# Shaping a nanobody interface against AlpA

The target was the prophage CP4-57 regulatory protein AlpA from Halomonas, or possibly one domain of it. The starting nanobody sat against a helical surface and a neighboring loop, a site that mixes tryptophans and alanines with charged side chains.

Target sequence: MADPTRAATTGGNDTTAPEKQSASNAWHAWLSVKQLASRYGAHEATIWRWSREGRFVQPVKLAGNLTRWSLSDVESWEQAQREASA

Starting nanobody: ELQLVESGGGLVQAGGSLTVSCAASGFPFRVFGMGWSRQAPGKERELVAGILSGGRTTYADTVKGRFTISRDNAKNTLYLQMNSLKPEDTAMYYCARLTWNFDTGTWRAYYWGQGTQVTVSG

Co-folded model of the target and the binder:
């Protein structure tokens, strides 16, 4: 571990604390298509198409006809993508 | 820990039918596409049937019309119903979890079980 100090930069950093509302609350979060589009840098239509084609997590219809994706399912899918690209 | 356990293989006469099953655990089964691969002696493993998390199915040309893949997400179980079996279907059959590779545009079977032997006597 040689170089944490390297911040090649002296400023501007993302000192934002990483631990946000994370696992300390055993909760299931739901993501909208807009949040997923932002997460992956893709258009919303791409997220819908990936789900429709079975290449991504299937959404769930919640009460009131809301359509959302489970964060835990998305994280499981992302982990599998990382393992497969090793 | 992820496990895939196949069962239901055996000896069957040509023209017969057989169902193999795969019990999955250690991951959210409903999230992933699943598939069946087979490997005959001296040959490479080939994916013969797949079923995506949304339920869409796909089959290799050599088994279309004879094999049916299905899944029961409540039981975390994958099935392959094989009808009109031929000696050429003799192989070890493996249950596999599928991941889409966006770079190559293909499905990859990243994990698979120990397999169940299907032997079709002519």
């Amino acid at each position: 571990m040689a170089d944490p100090t390297r911040a090649a930069t002296t400023g501007g950093n993302d000192t934002t604390a990483p631990e946000k509302q994370s696992a300390s609350n055993a909760w299931h979060a739901w993501l909208s298509v807009k949040q997923l589009a932002s997460r992956y840098g893709a258009h919303e239509a791409t997220i819908w198409r990936w789900s429709r084609e079975g290449r991504f997590v299937q959404p769930v219809k919640l009460a009131g006809n809301l359509t959302r994706w489970s964060l835990s399912d998305v994280e499981s899918w992302e982990q599998a993508q990382r393992e497969a690209s090793a | 820990e992820l496990q895939l356990v196949e069962s239901g293989g055996g000896l069957v006469q040509a023209g017969g039918s057989l169902t193999v099953s795969c019990a999955a655990s250690g991951f959210p089964f409903r999230v992933f596409g699943m598939g069946w691969s087979r490997q005959a002696p001296g040959k490479e493993r080939e994916l013969v049937a797949g079923i995506l998390s949304g339920g869409r199915t796909t089959y290799a040309d050599t088994v279309k019309g004879r094999f049916t893949i299905s899944r029961d997400n409540a039981k975390n179980t994958l099935y392959l119903q094989m009808n009109s079996l031929k000696p050429e279907d003799t192989a070890m059959y493996y249950c596999a979890r599928l991941t889409w590779n966006f770079d190559t545009g293909t499905w990859r079977a990243y994990y698979w079980g120990q397999g169940t032997q299907v032997t079709v006597s002519g």

All structures, and all judgments of whether binding rose, fell or held steady, were computed rather than measured. Each mutant was made from the running best and compared with it.

## The target's loop and C-terminal helix

The first mutation, G54L, replaced a glycine in the binder's CDR2 loop that grazed target Gln58. With leucine in place, the modelled binder plausibly bound far worse. It could not be placed reliably on the target, perhaps because this position lacked room or needed glycine's backbone flexibility.

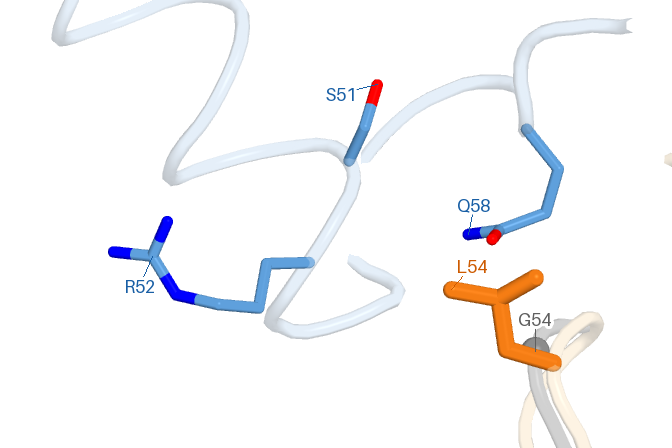
G54L is laid onto the earlier design's pose, with the old residue in gray, the new one in orange and target Ser51, Arg52 and Gln58 in blue. These views use one predicted model apiece and draw its polar contacts as dashes; some don't hold up in repeat predictions, and the text doesn't count them.

R97Y changed a CDR3 arginine that formed a salt bridge with target Glu83. It was expected to weaken binding greatly. No dependable arrangement of the complex emerged, possibly because a neutral ring could not replace the charge pairing.

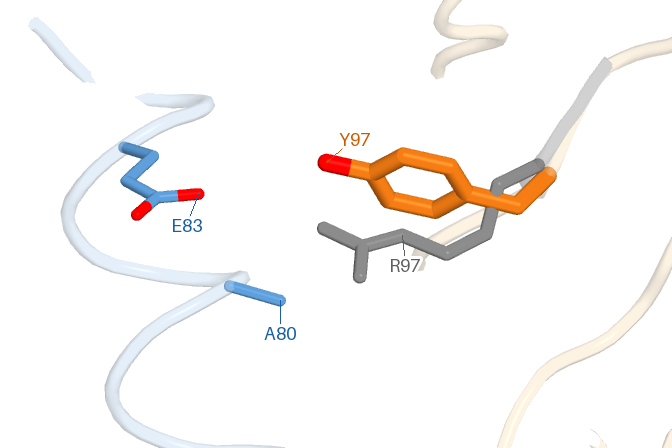
R97Y is laid onto the earlier design's pose beside target Ala80 and Glu83.

T99V altered a CDR3 threonine resting against target Gln81 and Ala84. When it was introduced, predicted binding improved, and this mutant became the running best. The binder shifted, leaving the valine in light contact with target Ala80, Gln81 and Ala84. Valine has a methyl where threonine has a hydroxyl, which may have suited this alanine-rich patch.

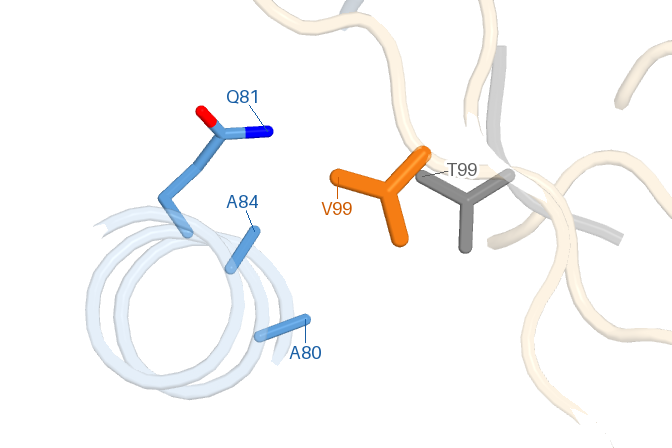
T99V is shown with target Ala80, Gln81 and Ala84.

The next mutant combined R30H in CDR1 with Y110V in CDR3. The arginine had formed a salt bridge with target Asp73, and the tyrosine had leaned on target Ala84. Our calculations indicated that the pair favored complex formation, and both were carried forward. The binder moved again: its His30 hydrogen-bonded to and lay against target Asp73, its Val110 brushed target Thr10 and Asp14, and its Val31 gained contact with target Trp77. The smaller side chains may have allowed a better fit, but neither could be credited alone.

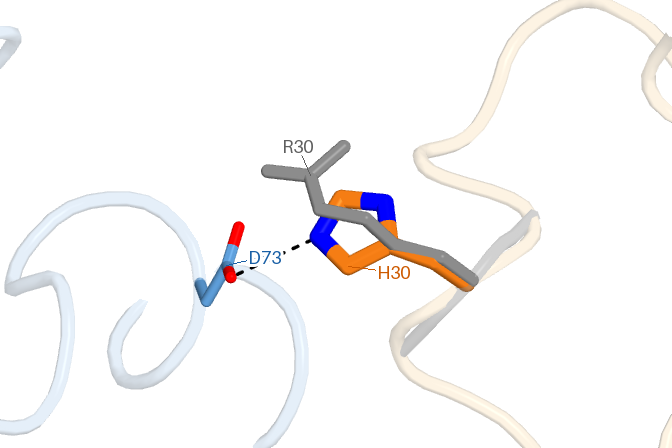
R30H is shown near target Asp73, with the old binder laid onto the new pose.

## The target's N-terminal segment and Glu83

W107Y and Y111F were made together in CDR3. Binder Trp107 lay against target Pro4, Ala7 and Arg55 and shared a backbone hydrogen bond with target Ala8, while binder Tyr111 rested on target Thr9. With both mutations in place, the binder was predicted to bind far worse. In a shifted pose, its Tyr107 only skimmed target Glu53 and its Phe111 had no consistent partner. Tryptophan's broad ring may have been needed to span the N-terminal segment and target Arg55, though this mutant did not separate the two effects.

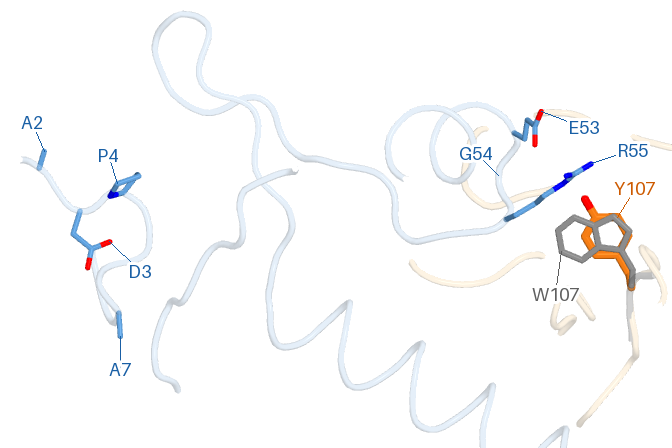
W107Y is shown with target residues including Pro4, Ala7, Glu53 and Arg55.

In CDR2, R56W and Y59N replaced an arginine lying against target Met1 and a tyrosine just reaching target Thr5. The pair was expected to weaken binding. Both new residues kept the same contacts, which left the decline unexplained.

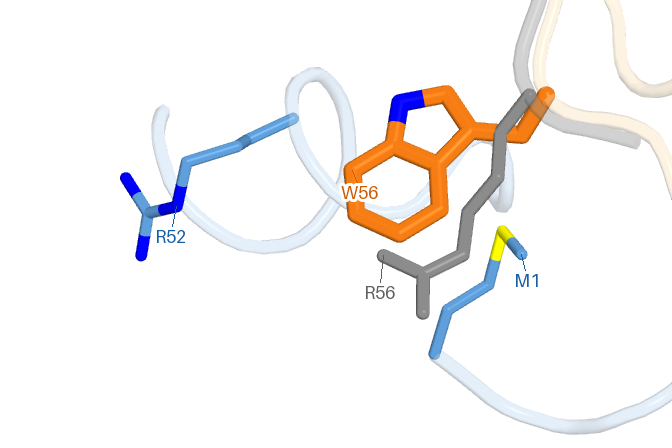
R56W is shown with target Met1 and Arg52.

R97K exchanged the binder arginine paired with target Glu83 for another positive residue. When it was introduced into the running best, computed binding weakened. The lysine held no lasting contact, the pose shifted, and binder Trp107 picked up target Gly54. Since tyrosine had also fared poorly here, the salt bridge probably depended on arginine's reach and forked tip as well as its charge.

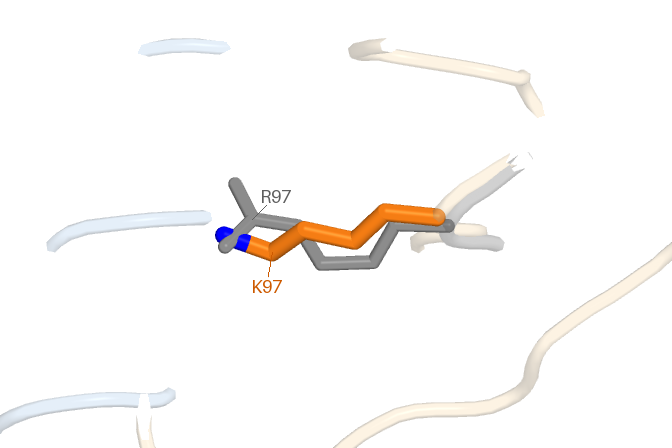
R97K is shown with the old binder laid onto the new pose and no target residue near enough to draw.

Y59H changed only the CDR2 tyrosine that lightly touched target Thr5. Our calculations indicated that it was about neutral toward complex formation, and it was not kept. Histidine made the same glancing contact, suggesting that either ring could serve at this edge of the interface.

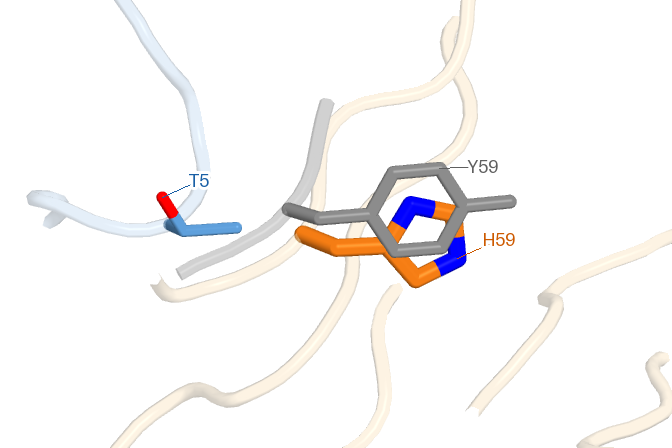
Y59H is shown beside target Thr5.

## The aromatic residues of CDR3

F102D and V110Y came as a pair. Binder Phe102 nestled against target Trp50 and Trp77, while binder Val110 grazed target Thr10 and Asp14. With these mutations in place, the modelled binder plausibly bound far worse. Its Asp102 formed a salt bridge with target Arg55 and its Tyr110 returned to target Ala84, but its Trp100 lost a backbone hydrogen bond to target Gln81. The new charge pair apparently could not make up for what was lost, although either mutation may have contributed.

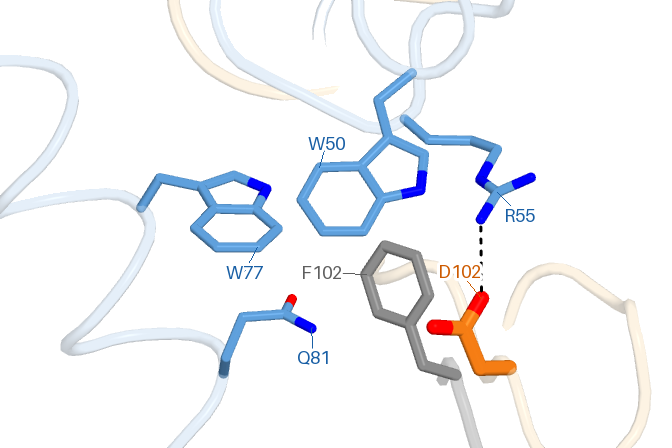
F102D is shown among target Trp50, Arg55, Trp77 and Gln81.

Another mutant joined T58V in CDR2 to W100Q in CDR3. The threonine hydrogen-bonded to target Asp3 and sat against it and Pro4. The tryptophan contacted target Ala2 and Arg55, and its backbone bonded to target Gln81. Together the mutations were expected to weaken binding sharply. After a shift in pose, binder Val58 had no stable contact, whereas binder Gln100 kept the backbone bond and both touched and hydrogen-bonded to target Arg55. Binder Ser53 also gained a bond to the backbone of target Phe56. These additions seemingly did not offset losing the hydroxyl, the large ring or both.

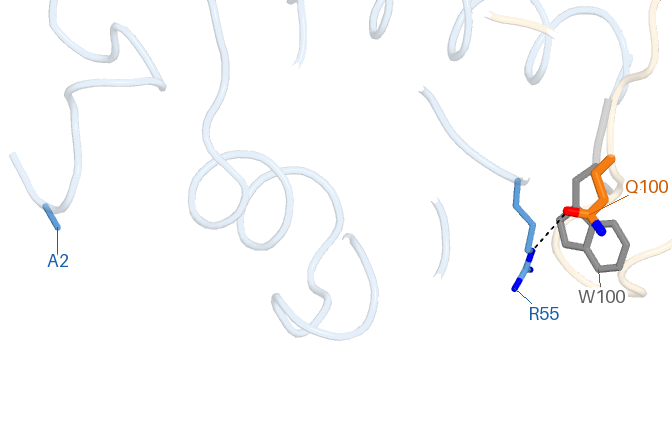
W100Q is shown with target Ala2 and Arg55.

A109L and Y111H altered the stretch of CDR3 alongside the target's N-terminal segment. The alanine's backbone hydrogen-bonded with target Ala8 and Thr10, and the tyrosine lay on target Thr9. When both were introduced, predicted binding weakened. The binder shifted, and neither new residue stayed in touch with the target. Leucine may have crowded the paired backbones, or histidine may have covered the threonine less well.

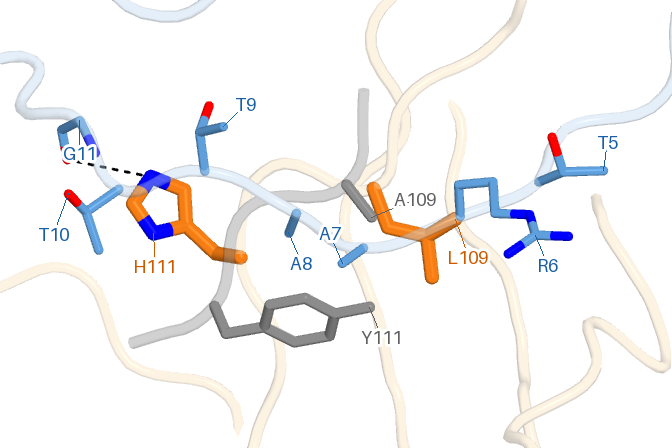
A109L and Y111H are shown along target residues Thr5 through Gly11.

H30R and W100L replaced the binder histidine bonded to target Asp73 and the tryptophan that engaged target Ala2, Arg55 and Gln81. Our calculations indicated that the pair strongly disfavored complex formation. The pose was too uncertain to assign contacts. Arginine had been accommodated at position 30 in the starting design, so losing the tryptophan seemed the likelier cause, though that was not tested alone.

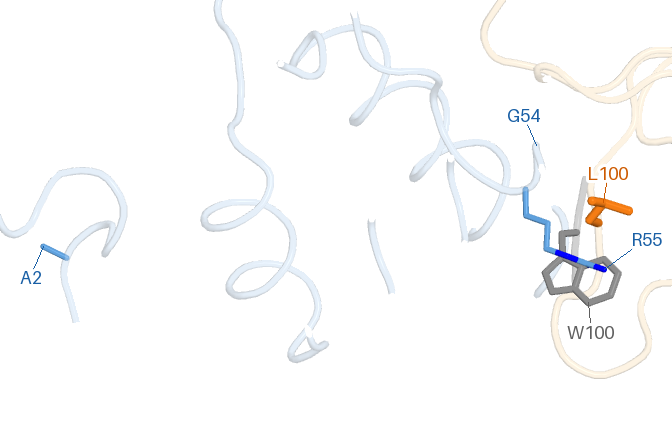
W100L is shown with target Ala2, Gly54 and Arg55.

## Around target Gln58, Thr9 and Trp77

S53N changed a CDR2 serine that hydrogen-bonded to target Gln58. With asparagine in place, the modelled binder plausibly bound better, and it became the running best. The asparagine kept that bond, settled against the glutamine and added a hydrogen bond to the backbone of target Phe56. Its longer amide side chain probably let it reach both partners at once.

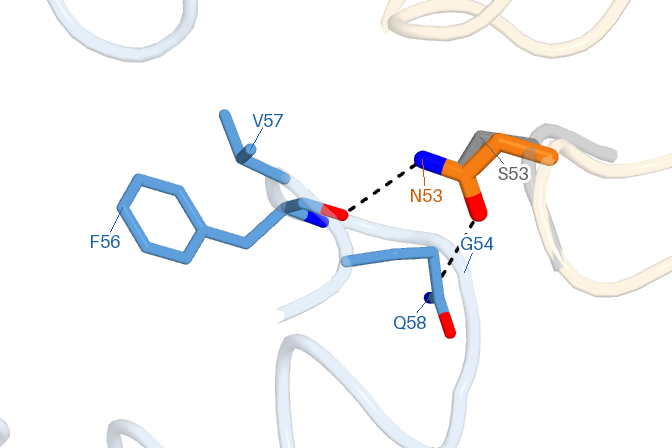
S53N is shown with target Gly54, Phe56, Val57 and Gln58.

Y111F, now on its own, removed the hydroxyl from the binder tyrosine resting on target Thr9. It was expected to weaken binding. The phenylalanine found no steady partner, the pose moved, and binder Trp107 gained contact with target Gly54. Histidine had also lost touch with the target here, so tyrosine's full length and hydroxyl may have helped hold the N-terminal segment.

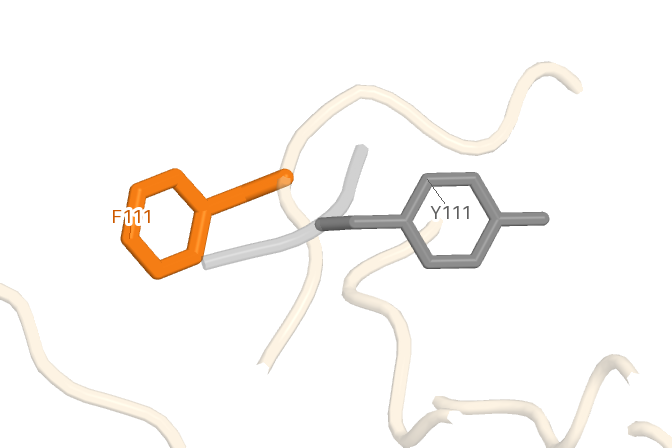
Y111F is shown with the old binder laid onto the new pose and no target residue within drawing range.

F102D, also alone, replaced the binder ring seated against target Trp50 and Trp77. When it was introduced into the running best, predicted binding weakened. This time the aspartate made no persistent contact. A small charged group was presumably a poor match for two aromatic surfaces.

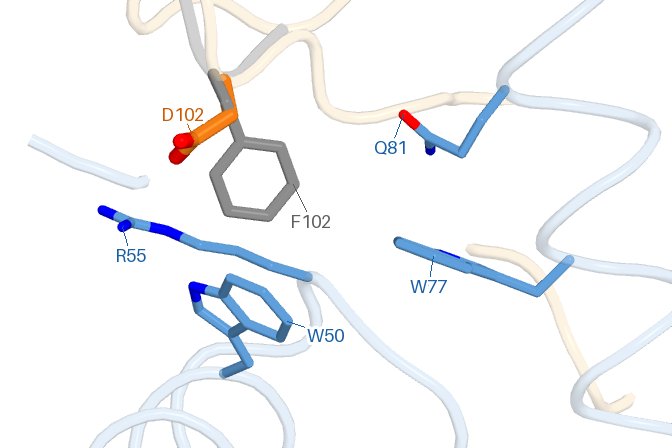
F102D is shown with target Trp50, Arg55, Trp77 and Gln81.

V31S changed a CDR1 valine tucked against target Asp73 and Trp77. Our calculations indicated that it strongly disfavored complex formation. No trustworthy pose was obtained, perhaps because serine offered too little nonpolar surface to seat CDR1 on the tryptophan.

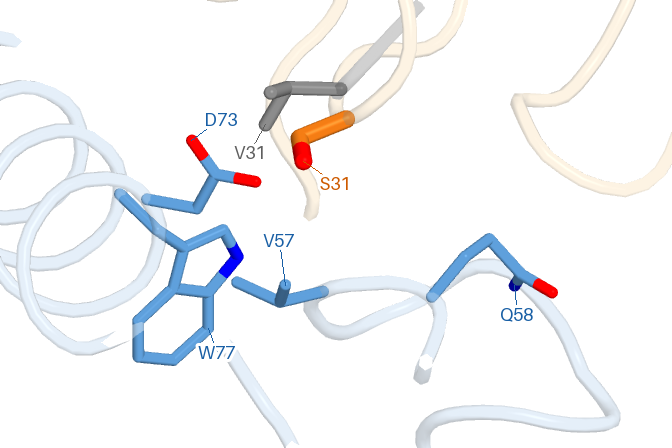
V31S is shown with target Val57, Gln58, Asp73 and Trp77.

## The whole interface

The best design overall carried R30H, S53N, T99V and Y110V. It ranked far above the start in predicted binding, and its interface was modelled with confidence.

Final nanobody: ELQLVESGGGLVQAGGSLTVSCAASGFPFHVFGMGWSRQAPGKERELVAGILNGGRTTYADTVKGRFTISRDNAKNTLYLQMNSLKPEDTAMYYCARLVWNFDTGTWRAVYWGQGTQVTVSG

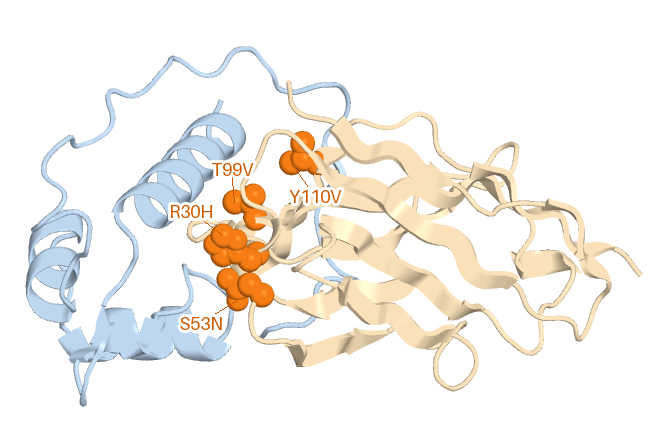
The final complex is shown with the target in pale blue, the binder in pale orange and the side chains that differ from the start as orange spheres.

Against the target's helices, the predictions favored nonpolar binder residues: Val31 and Phe102 at the tryptophans, and Val99 beside target Gln81. They also favored arginine at binder position 97 opposite target Glu83. At the target's loop, they preferred a hydrogen-bonding asparagine at binder position 53, followed by glycine. Along the N-terminal segment, they preferred binder Tyr111 with its hydroxyl intact.

Evidence from paired mutations was less direct. It supported keeping the binder's large Trp100 and Trp107 around target Arg55, its polar Thr58 and small Ala109 against the N-terminal segment, and the combination of His30 with Val110.

The predictions argued against small polar or charged residues facing the target's tryptophans, and against bulk at binder position 54. They also warned against assuming that similar side chains are interchangeable, since lysine at binder position 97 and phenylalanine at 111 each lost a contact and lowered predicted binding.